Recognition of an acidic helical face by a three-helix minibinder

The surface considered here is a strongly acidic one. Several glutamates and aspartates line its helices, with leucine, valine, threonine and tyrosine between them, and loops rich in serine and glycine border it. It belongs to a DUF3846 domain-containing protein from an Oscillospiraceae bacterium, and the binder is an 86-residue helical minibinder. Both the structures and the outcomes below are computed: a prediction model's view of the interface, not a laboratory measurement, decides how each design ranked. Whether any of these designs binds in reality is unknown.

Target sequence: MSTRFFRPEDRLPEDDDNAFSEEELYTVIDLVRDSSFIDDESGLSIEERLTDLFCGEEPDWVAFQSPDAVCYVNAYGTIRSDDGEVRLALQFELSDSMEEFMLTAMLINDLEQDENFISDFESRFSLDNP
Starting binder sequence: NEEEEREREREFRRLVREVRVAFFLFLRAMRRIRRAGGEEEEEEEEEAFERFLEIARELAGEFSSPENRERFLELVERMIRRWRER

Structure prediction before any mutation:
């Protein structure tokens, strides 16, 4: 089953009782940025891993909630090579308790990727021990 | 050595993650207290902040590296300062 990538423009209205404040959303971005990918024992943060993947350019980060109030953190960047450029979007879904998150969706050149691709992508960090 | 450095950095990442969750929950608690507007609002706000500080101190005590403990405390201080300046 393909995964659905939730877009920030479809977010929960700010005046909703369940809506996070701007400061809360910044805190959630920092929570994801400073954490590590699952099973990644290198000591590198997600921010560091993605900056390396994006050829030294820092990701663009945004946090928001879906209409169901589920919190997402998206990271955007471009992979550049001699063969061209690939635009990448990663979407992390936060648990209700905010204690855990998972990479649940990805776009490659605006195309949604399935679970197998996402799992394979994430597993590469556990194999790359710098 | 390099493996020990990586292990210390993984510890740092884990503990920073925990304090950011605690800070997020603190911010949520503050908003609930303010929305309620009860007679003891200021006292409840102070209690919520003290609970966050206690958690931060406990997490700081878990570091095996004094250098990383100091990095962590500076991070917490910046979080609090930015929140107070709003």
């Amino acid at each position: 089953m393909s995964t659905r990538f939730f877009r920030p423009e479809d977010r929960l209205p700010e005046d909703d009782d369940n809506a996070f404040s701007e400061e809360e959303l910044y805190t959630v971005i920092d929570l994801v940025r400073d954490s590590s990918f699952i099973d990644d024992e290198s000591g590198l943060s997600i921010e560091e891993r993605l900056t390396d993947l994006f050829c030294g350019e820092e990701p663009d980060w945004v946090a928001f909630q879906s209409p169901d109030a589920v919190c997402y953190v998206n990271a955007y960047g471009t992979i550049r090579s001699d063969d061209g450029e690939v635009r990448l979007a990663l979407q992390f879904e936060l648990s209700d308790s905010m204690e855990e998150f998972m990479l649940t969706a990805m776009l490659i050149n605006d195309l949604e990727q399935d679970e197998n691709f996402i799992s394979d992508f994430e597993s590469r960090f556990s194999l790359d021990n710098p | 050595n390099e493996e020990e450095e990586r292990e210390r950095e993984r510890e740092f990442r884990r503990l920073v993650r925990e304090v950011r969750v605690a800070f997020f929950l603190f911010l949520r608690a503050m908003r609930r207290i303010r929305r309620a507007g009860g007679e003891e609002e200021e006292e409840e706000e102070e209690e919520a902040f003290e609970r966050f500080l206690e958690i931060a101190r406990e997490l700081a005590g878990e570091f095996s590296s004094p250098e990383n403990r100091e990095r962590f405390l500076e991070l917490v201080e910046r979080m609090i300062r930015r929140w107070r300046e709003r």

In the starting design, the binder's first helix supplied the main contacts. Its Phe24 lay against target Phe20, Glu24, Val28 and Met98, and its arginines reached acidic side chains and loop backbone on either side. Each step below changed the running best, meaning the highest-ranked design so far. A variant that ranked higher replaced it; any other was set aside.

Step 1 was R6E/F23I, both in the first helix. Arg6 touched target Ser42 and hydrogen-bonded to the backbone of Pro130, while Phe23 made only slight contact with Glu23 and Thr27. The variant ranked far worse than the running best, and the model could not place it with confidence. Glu6 would put a negative charge near target Glu41, a likely handicap, but the two substitutions were not separated.

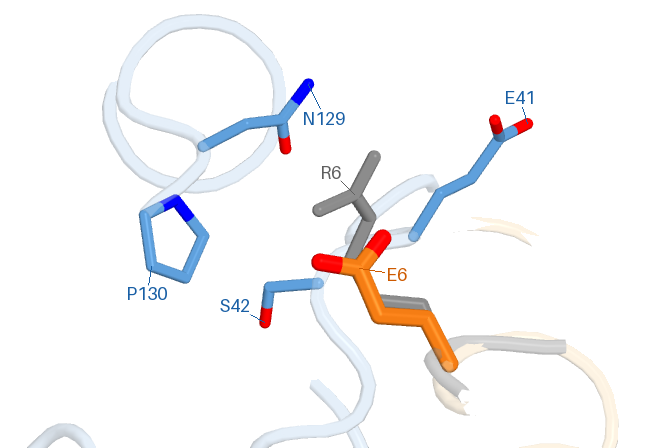
R6E, with the old side chain in gray, the new one in orange and target residues Glu41, Ser42, Asn129 and Pro130 in blue. Dashes in these pictures mark polar contacts in a single prediction; a bond that most other predictions lack is treated as absent in the text.

Step 2 was R17M/F24M. Arg17 packed against target Leu31 and Phe101, and Phe24 filled the apolar site described above. The pair was predicted to bind much more weakly. Met17 kept Leu31 but not Phe101; Met24 gained Thr27 but lost Met98, and neighboring Arg28 no longer packed on Phe20 or Glu24. The loss of an aromatic ring at position 24 may have mattered.

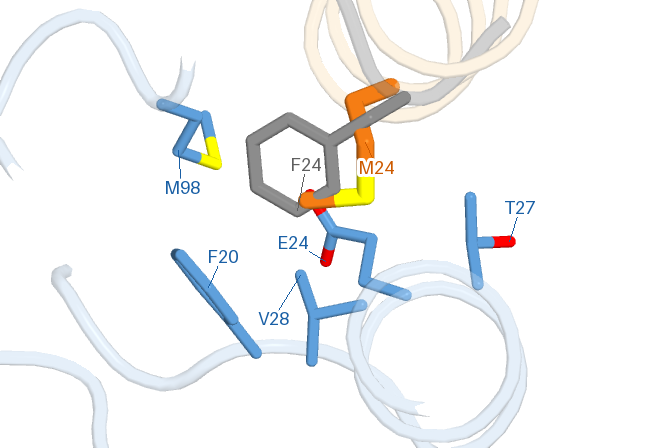
F24M beside target Phe20, Glu24, Thr27, Val28 and Met98.

Step 3 was R13E/R31E, a charge reversal at two places on the first helix. Arg13 hydrogen-bonded to the backbone of Gly43, packed on Ser45 and paired with Glu48; Arg31 bonded to the backbone of Ala19, touched Ser21 and paired with Glu24. The result was a large predicted loss. Glu13 found a hydrogen bond to Ser36, Glu31 made no steady contact, and the contacts of Arg6 and Glu9 disappeared. Repulsion from the acidic target is the probable reason.

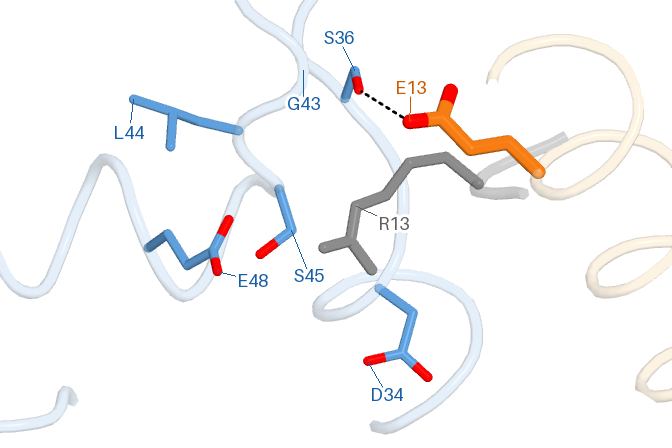
R13E near target Asp34, Ser36, Gly43, Leu44, Ser45 and Glu48.

Step 4 was R17K/L25Y. Arg17 still rested on Leu31 and Phe101, and Leu25, also in the first helix, had no steady target contact. This variant ranked better and became the running best. Lys17 stayed on Leu31 and hydrogen-bonded to the backbone of Glu99, while Tyr25 packed on Ser97 and bonded to its backbone. Arg35 lost its bond to the backbone of Asp17. The new polar contacts may explain the gain, though the two substitutions share the credit.

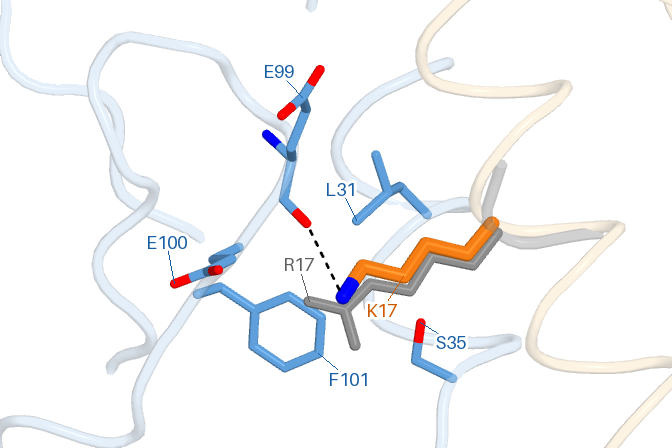
R17K near target Leu31, Ser35, Glu99, Glu100 and Phe101.

Step 5 was V21L/L27F, two enlargements of apolar side chains in the first helix. Val21 packed on target Glu99, and Leu27 on Glu23 and Glu24. The variant ranked far lower, without a dependable placement on the target. Extra bulk may have fitted poorly, but no contacts are available to show where.

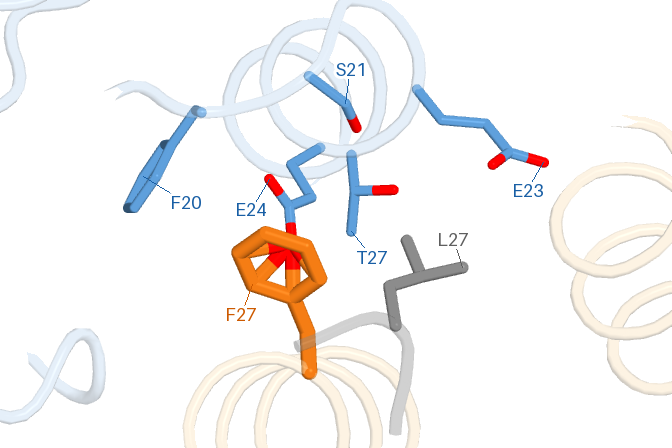
L27F beside target Phe20, Ser21, Glu23, Glu24 and Thr27.

Step 6 was R6K/R31N. Arg6 packed on Ser42, and Arg31 held the backbone of Ala19, Ser21 and Glu24. The change made no real difference to the ranking, so the running best stood. Lys6 kept the contact with Ser42, whereas Asn31 retained only a faint touch on Glu24. Keeping the positive charge at position 6 plausibly helped the variant hold its rank, and the loss of the Arg31 contacts evidently cost little here.

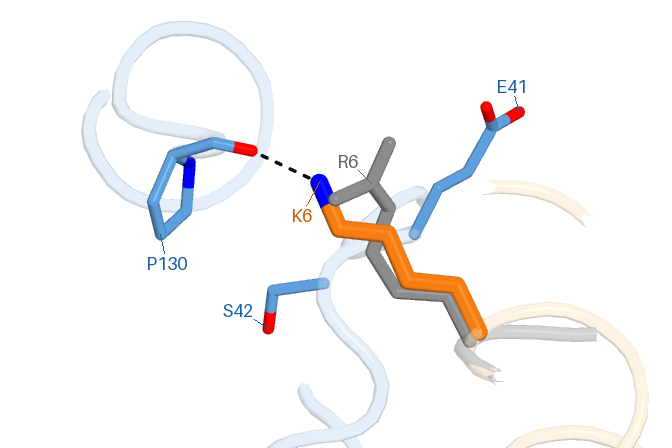
R6K near target Glu41, Ser42 and Pro130.

Step 7 was L27P/R86Q. Leu27 packed on Glu23 and Glu24; Arg86, at the very end of the chain, paired with Glu22 and Glu23 and packed on Glu23 and Tyr26. Predicted binding was far worse, and the pose became unreliable. Proline is a poor fit within a helix, which is the likeliest cause, although the lost charge at position 86 cannot be excluded.

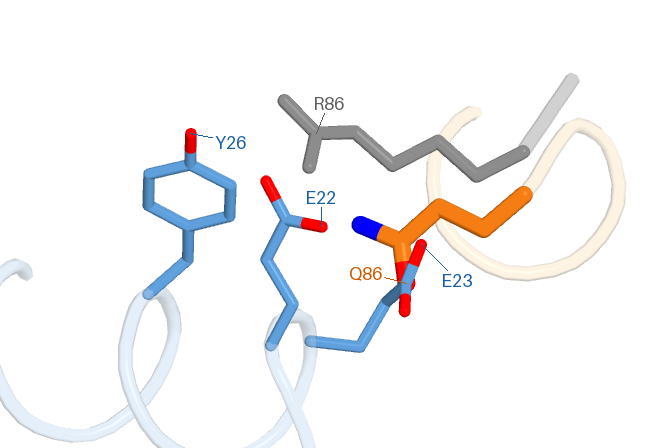
R86Q laid onto the earlier design's pose, with target Glu22, Glu23 and Tyr26.

Step 8 was E9F/L27K. Glu9 packed on target Gly43, and Leu27 on Glu23 and Glu24. Again the variant ranked far worse, with no trustworthy arrangement at the interface. Lysine might have been expected to suit two glutamates, so charge alone does not account for this result, and the contacts do not say which substitution was responsible.

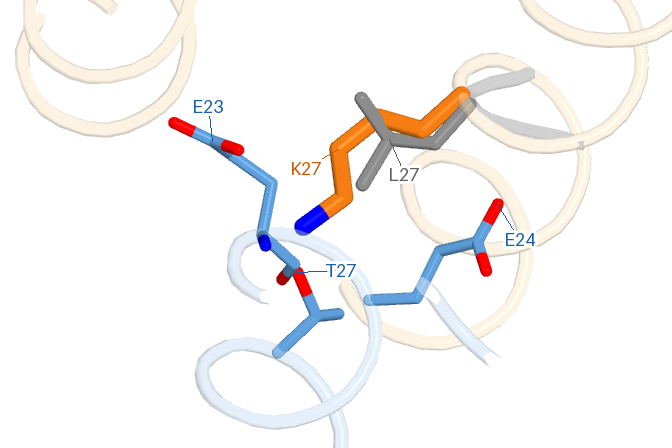
L27K laid onto the earlier design's pose, with target Glu23, Glu24 and Thr27.

Step 9 was E9R/R20I. Glu9 lay on Gly43, and Arg20 packed on Asp30 and Leu31 while pairing with Asp30 and Asp34. The variant was predicted to bind better and became the running best. Arg9 kept Gly43 and added a hydrogen bond to the backbone of Ser42; Ile20 packed on Asp30, Leu31 and Asp34 without the salt bridges. Tyr25 gained a hydrogen bond to Glu99, while Arg13 lost its pairing with Glu48. Swapping a negative for a positive charge at position 9 suits an acidic target, but the share due to Ile20 is unknown.

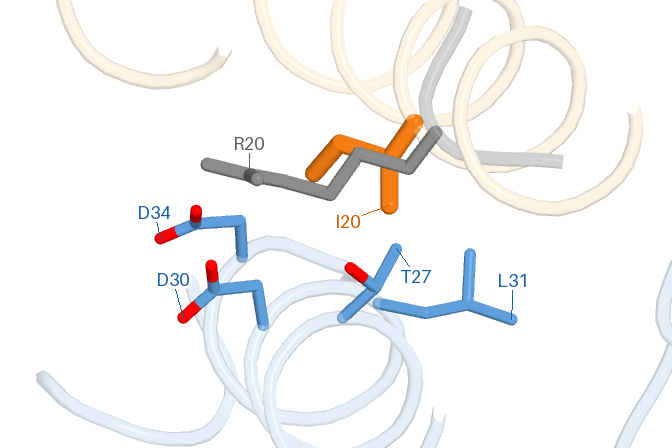
R20I near target Thr27, Asp30, Leu31 and Asp34.

Step 10 was R6E/R9E/I20R/L75I. Arg6 and Arg9 bonded to the backbones of Pro130 and Ser42, Ile20 covered Asp30, Leu31 and Asp34, and Leu75, in the third helix, only grazed Asp34. This combination ranked far worse. Glu6 made slight contact with Glu41 and Ser42, Glu9 kept only Gly43, and Ile75 had no steady contact. Arg20 recovered its salt bridges with Asp30 and Asp34, yet these did not rescue the design. Two added negative charges are the likely burden.

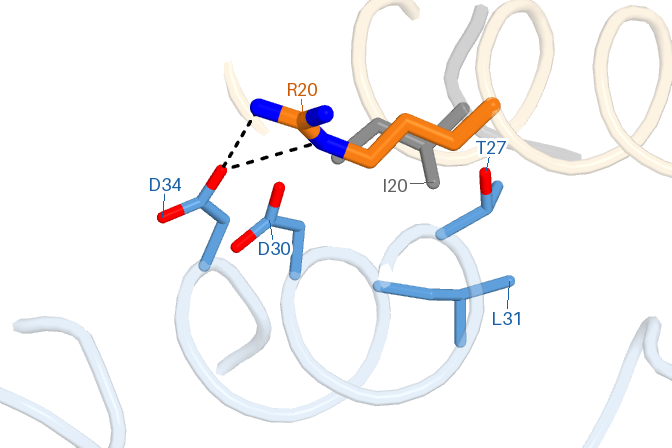
I20R near target Thr27, Asp30, Leu31 and Asp34.

Step 11 was R6Q/R13N/Y25F/L27V, all in the first helix. Arg6 bonded to the backbone of Pro130, Arg13 to the backbones of Asp34 and Gly43, and Tyr25 to Glu99 and the backbone of Ser97; Leu27 packed on Glu23 and Glu24. A large predicted loss followed, and the model gave no settled pose. Two positive charges and the tyrosine hydroxyl went at once, a plausible but unapportioned cost.

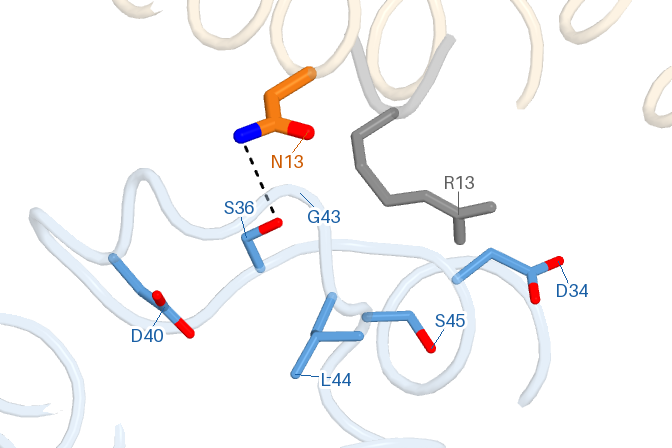
R13N near target Asp34, Ser36, Asp40, Gly43, Leu44 and Ser45.

Step 12 was R10S/F24R/R31I/R86L. Arg10 packed on Glu41 and bonded to its backbone, Phe24 sat among Phe20, Glu24, Thr27, Val28 and Met98, Arg31 held Ala19, Ser21 and Glu24, and Arg86 paired with Glu22 and Glu23. The set ranked far lower, again with its placement in doubt. A charged side chain at position 24 is poorly matched to an apolar site, though three arginines were lost as well.

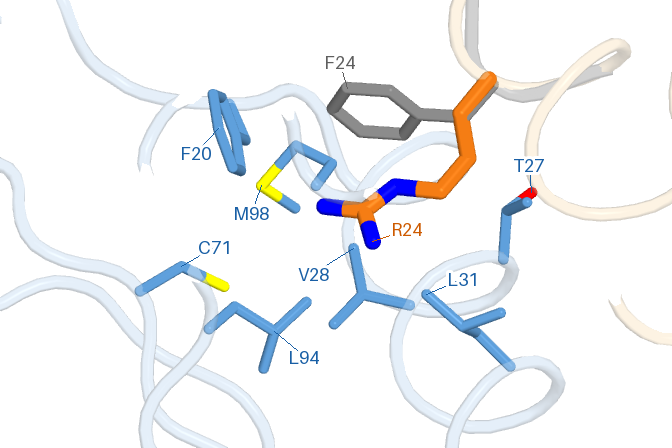
F24R laid onto the earlier design's pose, with target Phe20, Thr27, Val28, Leu31, Cys71, Leu94 and Met98.

Step 13 was R8Q/V16L/L75K/R86A. Arg8 had no steady contact, Val16 packed on Asp34, Leu75 barely reached Asp34, and Arg86 paired with Glu22 and Glu23. The variant ranked better and became the running best. Gln8 remained without contact, Leu16 still packed on Asp34, and Ala86 only brushed Glu23. The clear addition was a salt bridge from Lys75 to Asp34, a likely contributor, although four substitutions arrived together.

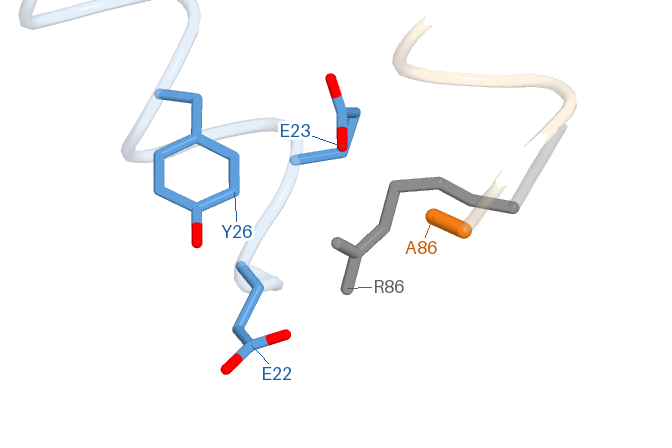
R86A near target Glu22, Glu23 and Tyr26.

Step 14 was R28T/K75R. Arg28, in the first helix, packed on Phe20 and Glu24 and paired with Glu24; Lys75 paired with Asp34. The ranking was essentially unchanged, and the running best was kept. Thr28 hydrogen-bonded to Glu24, and Arg75 preserved the salt bridge. Arg13 gained a pairing with Asp34, while Arg31 lost Ala19 and Ser21. Retained charge at position 75 fits the neutral result.

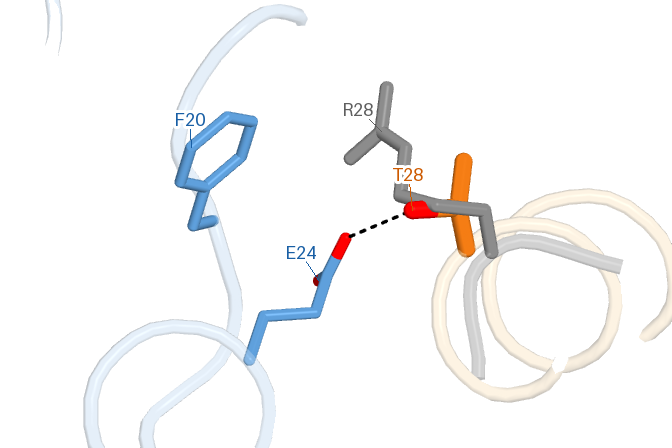
R28T beside target Phe20 and Glu24.

Step 15 was R13Y/R82L. Arg13 bonded to the backbones of Asp34 and Gly43 and packed on Gly43 and Ser45; Arg82, in the third helix, packed on Tyr26 and paired with Asp30. The variant was predicted to bind more weakly. Tyr13 packed on Asp34 and Ser45 and hydrogen-bonded to Glu48, but Leu82 made no steady contact and Lys75 lost its salt bridge. Losing two positive charges beside acidic residues is a reasonable explanation.

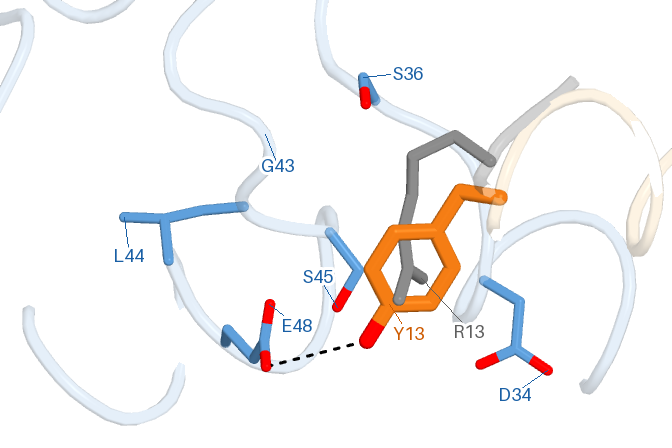
R13Y near target Asp34, Ser36, Gly43, Leu44, Ser45 and Glu48.

Step 16 was L27N/M79E. Leu27 packed on Glu23 and Glu24, and Met79, in the third helix, lightly touched Asp30. The pair ranked worse. Asn27 scarcely met the two glutamates, Glu79 stood close to the like-charged Asp30, and Tyr25 lost its bond to Glu99. Repulsion at Asp30 probably contributed.

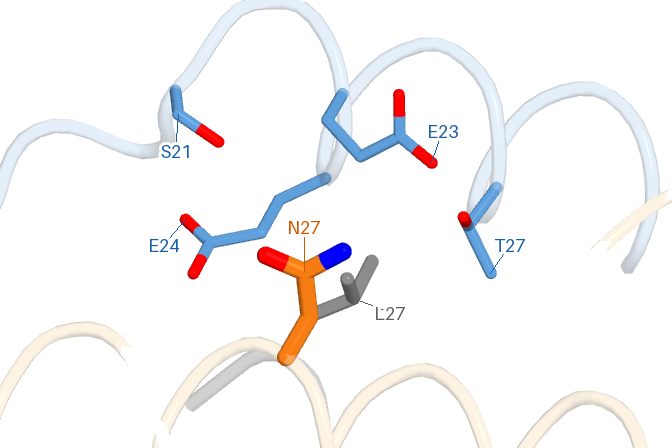
L27N beside target Ser21, Glu23, Glu24 and Thr27.

Step 17 was R10Y/K17R/I20L/K75E. Arg10 held Glu41, Lys17 held Leu31 and the backbone of Glu99, Ile20 packed on Asp30, Leu31 and Asp34, and Lys75 paired with Asp34. The predicted loss was large. Tyr10 only skimmed Gly43, Arg17 made faint contacts with Leu31, Ser35 and Glu99, Leu20 kept Asp30 alone, and Glu75 had no steady contact. The reversed charge at position 75 is one likely cause among several.

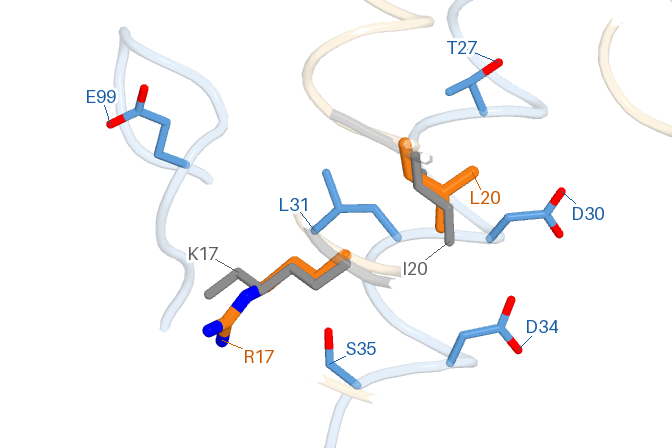
I20L and K17R near target Thr27, Asp30, Leu31, Asp34, Ser35 and Glu99.

Step 18 was F24D/R28H/R31K/R82M. Phe24 occupied its site among Phe20, Glu24, Val28 and Met98; Arg28 and Arg31 both paired with Glu24, and Arg82 with Asp30. The variant ranked far worse, and its pose could not be trusted. Aspartate at position 24 would bring a negative charge to an apolar site bordered by Glu24, a probable but not isolated cause.

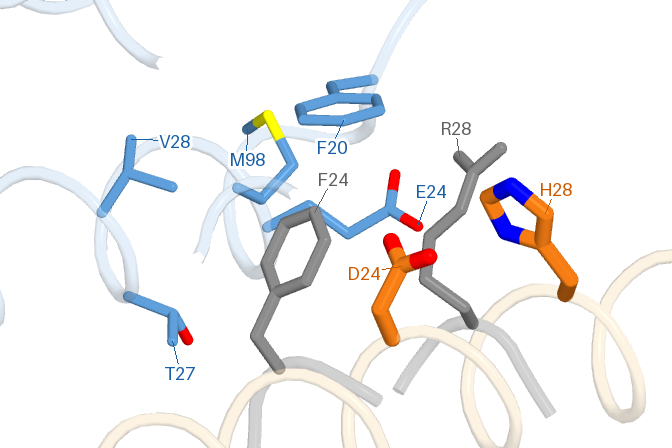
F24D and R28H near target Phe20, Glu24, Thr27, Val28 and Met98.

Step 19 was R13Y/V21K. Arg13 bonded to the backbones of Asp34 and Gly43, and Val21 packed on Leu31 and Glu99. The outcome was a predicted loss. Tyr13 packed on Asp34, Ser45 and Glu48 and bonded to Glu48, while Lys21 gained a salt bridge with Glu99. Lys17, however, lost its bond to the backbone of Glu99, and Lys75 its pairing with Asp34. The new contacts apparently did not repay those losses.

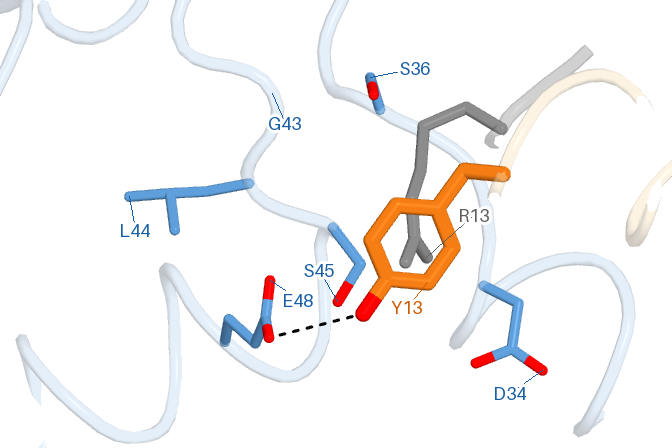
R13Y near target Asp34, Ser36, Gly43, Leu44, Ser45 and Glu48.

The overall best was the design from step 13, which ranked far better than the start. It carries R8Q, E9R, V16L, R17K, R20I, L25Y, L75K and R86A.

Final binder sequence: NEEEEREQRREFRRLLKEVIVAFFYFLRAMRRIRRAGGEEEEEEEEEAFERFLEIARELAGEFSSPENRERFLEKVERMIRRWREA

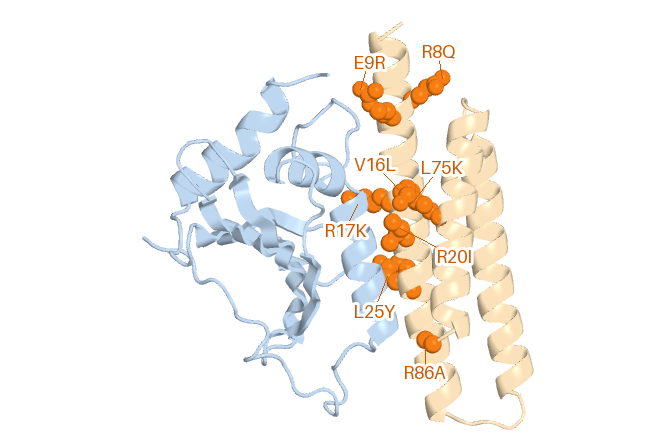
The whole final complex, with the target in pale blue, the binder in pale orange and the side chains that differ from the start as orange spheres.

Taken together, the predictions favor a binder whose first helix combines an apolar center with positively charged flanks. Position 24 is best served by phenylalanine against target Phe20, Val28 and Met98; methionine, arginine and aspartate all appeared in designs that ranked far worse. Leucine is favored at position 27, where every replacement tried came with a loss, and isoleucine at position 20, against Leu31. Each of these inferences is softened by the other substitutions made alongside.

Around that center, the predictions favor arginine at positions 9, 10 and 13, where it reaches the loop around Glu41 to Gly43, and lysine at 17 with tyrosine at 25, near Ser97 and Glu99. Position 6 tolerated lysine, but glutamate accompanied large losses twice. From the third helix, a positive charge at 75 suits Asp34, as either lysine or arginine, and arginine at 82 suits Asp30. Some contacts seem dispensable: asparagine at 31 and threonine at 28 each appeared in variants that held their rank, and alanine at 86 came with a gain.

The main thing to avoid is added negative charge facing this acidic surface, as at positions 6, 13, 31, 75 and 79. Proline within the first helix and charged side chains at position 24 also look unfavorable. A new salt bridge or hydrogen bond is no guarantee of a better ranking if it displaces contacts already in place.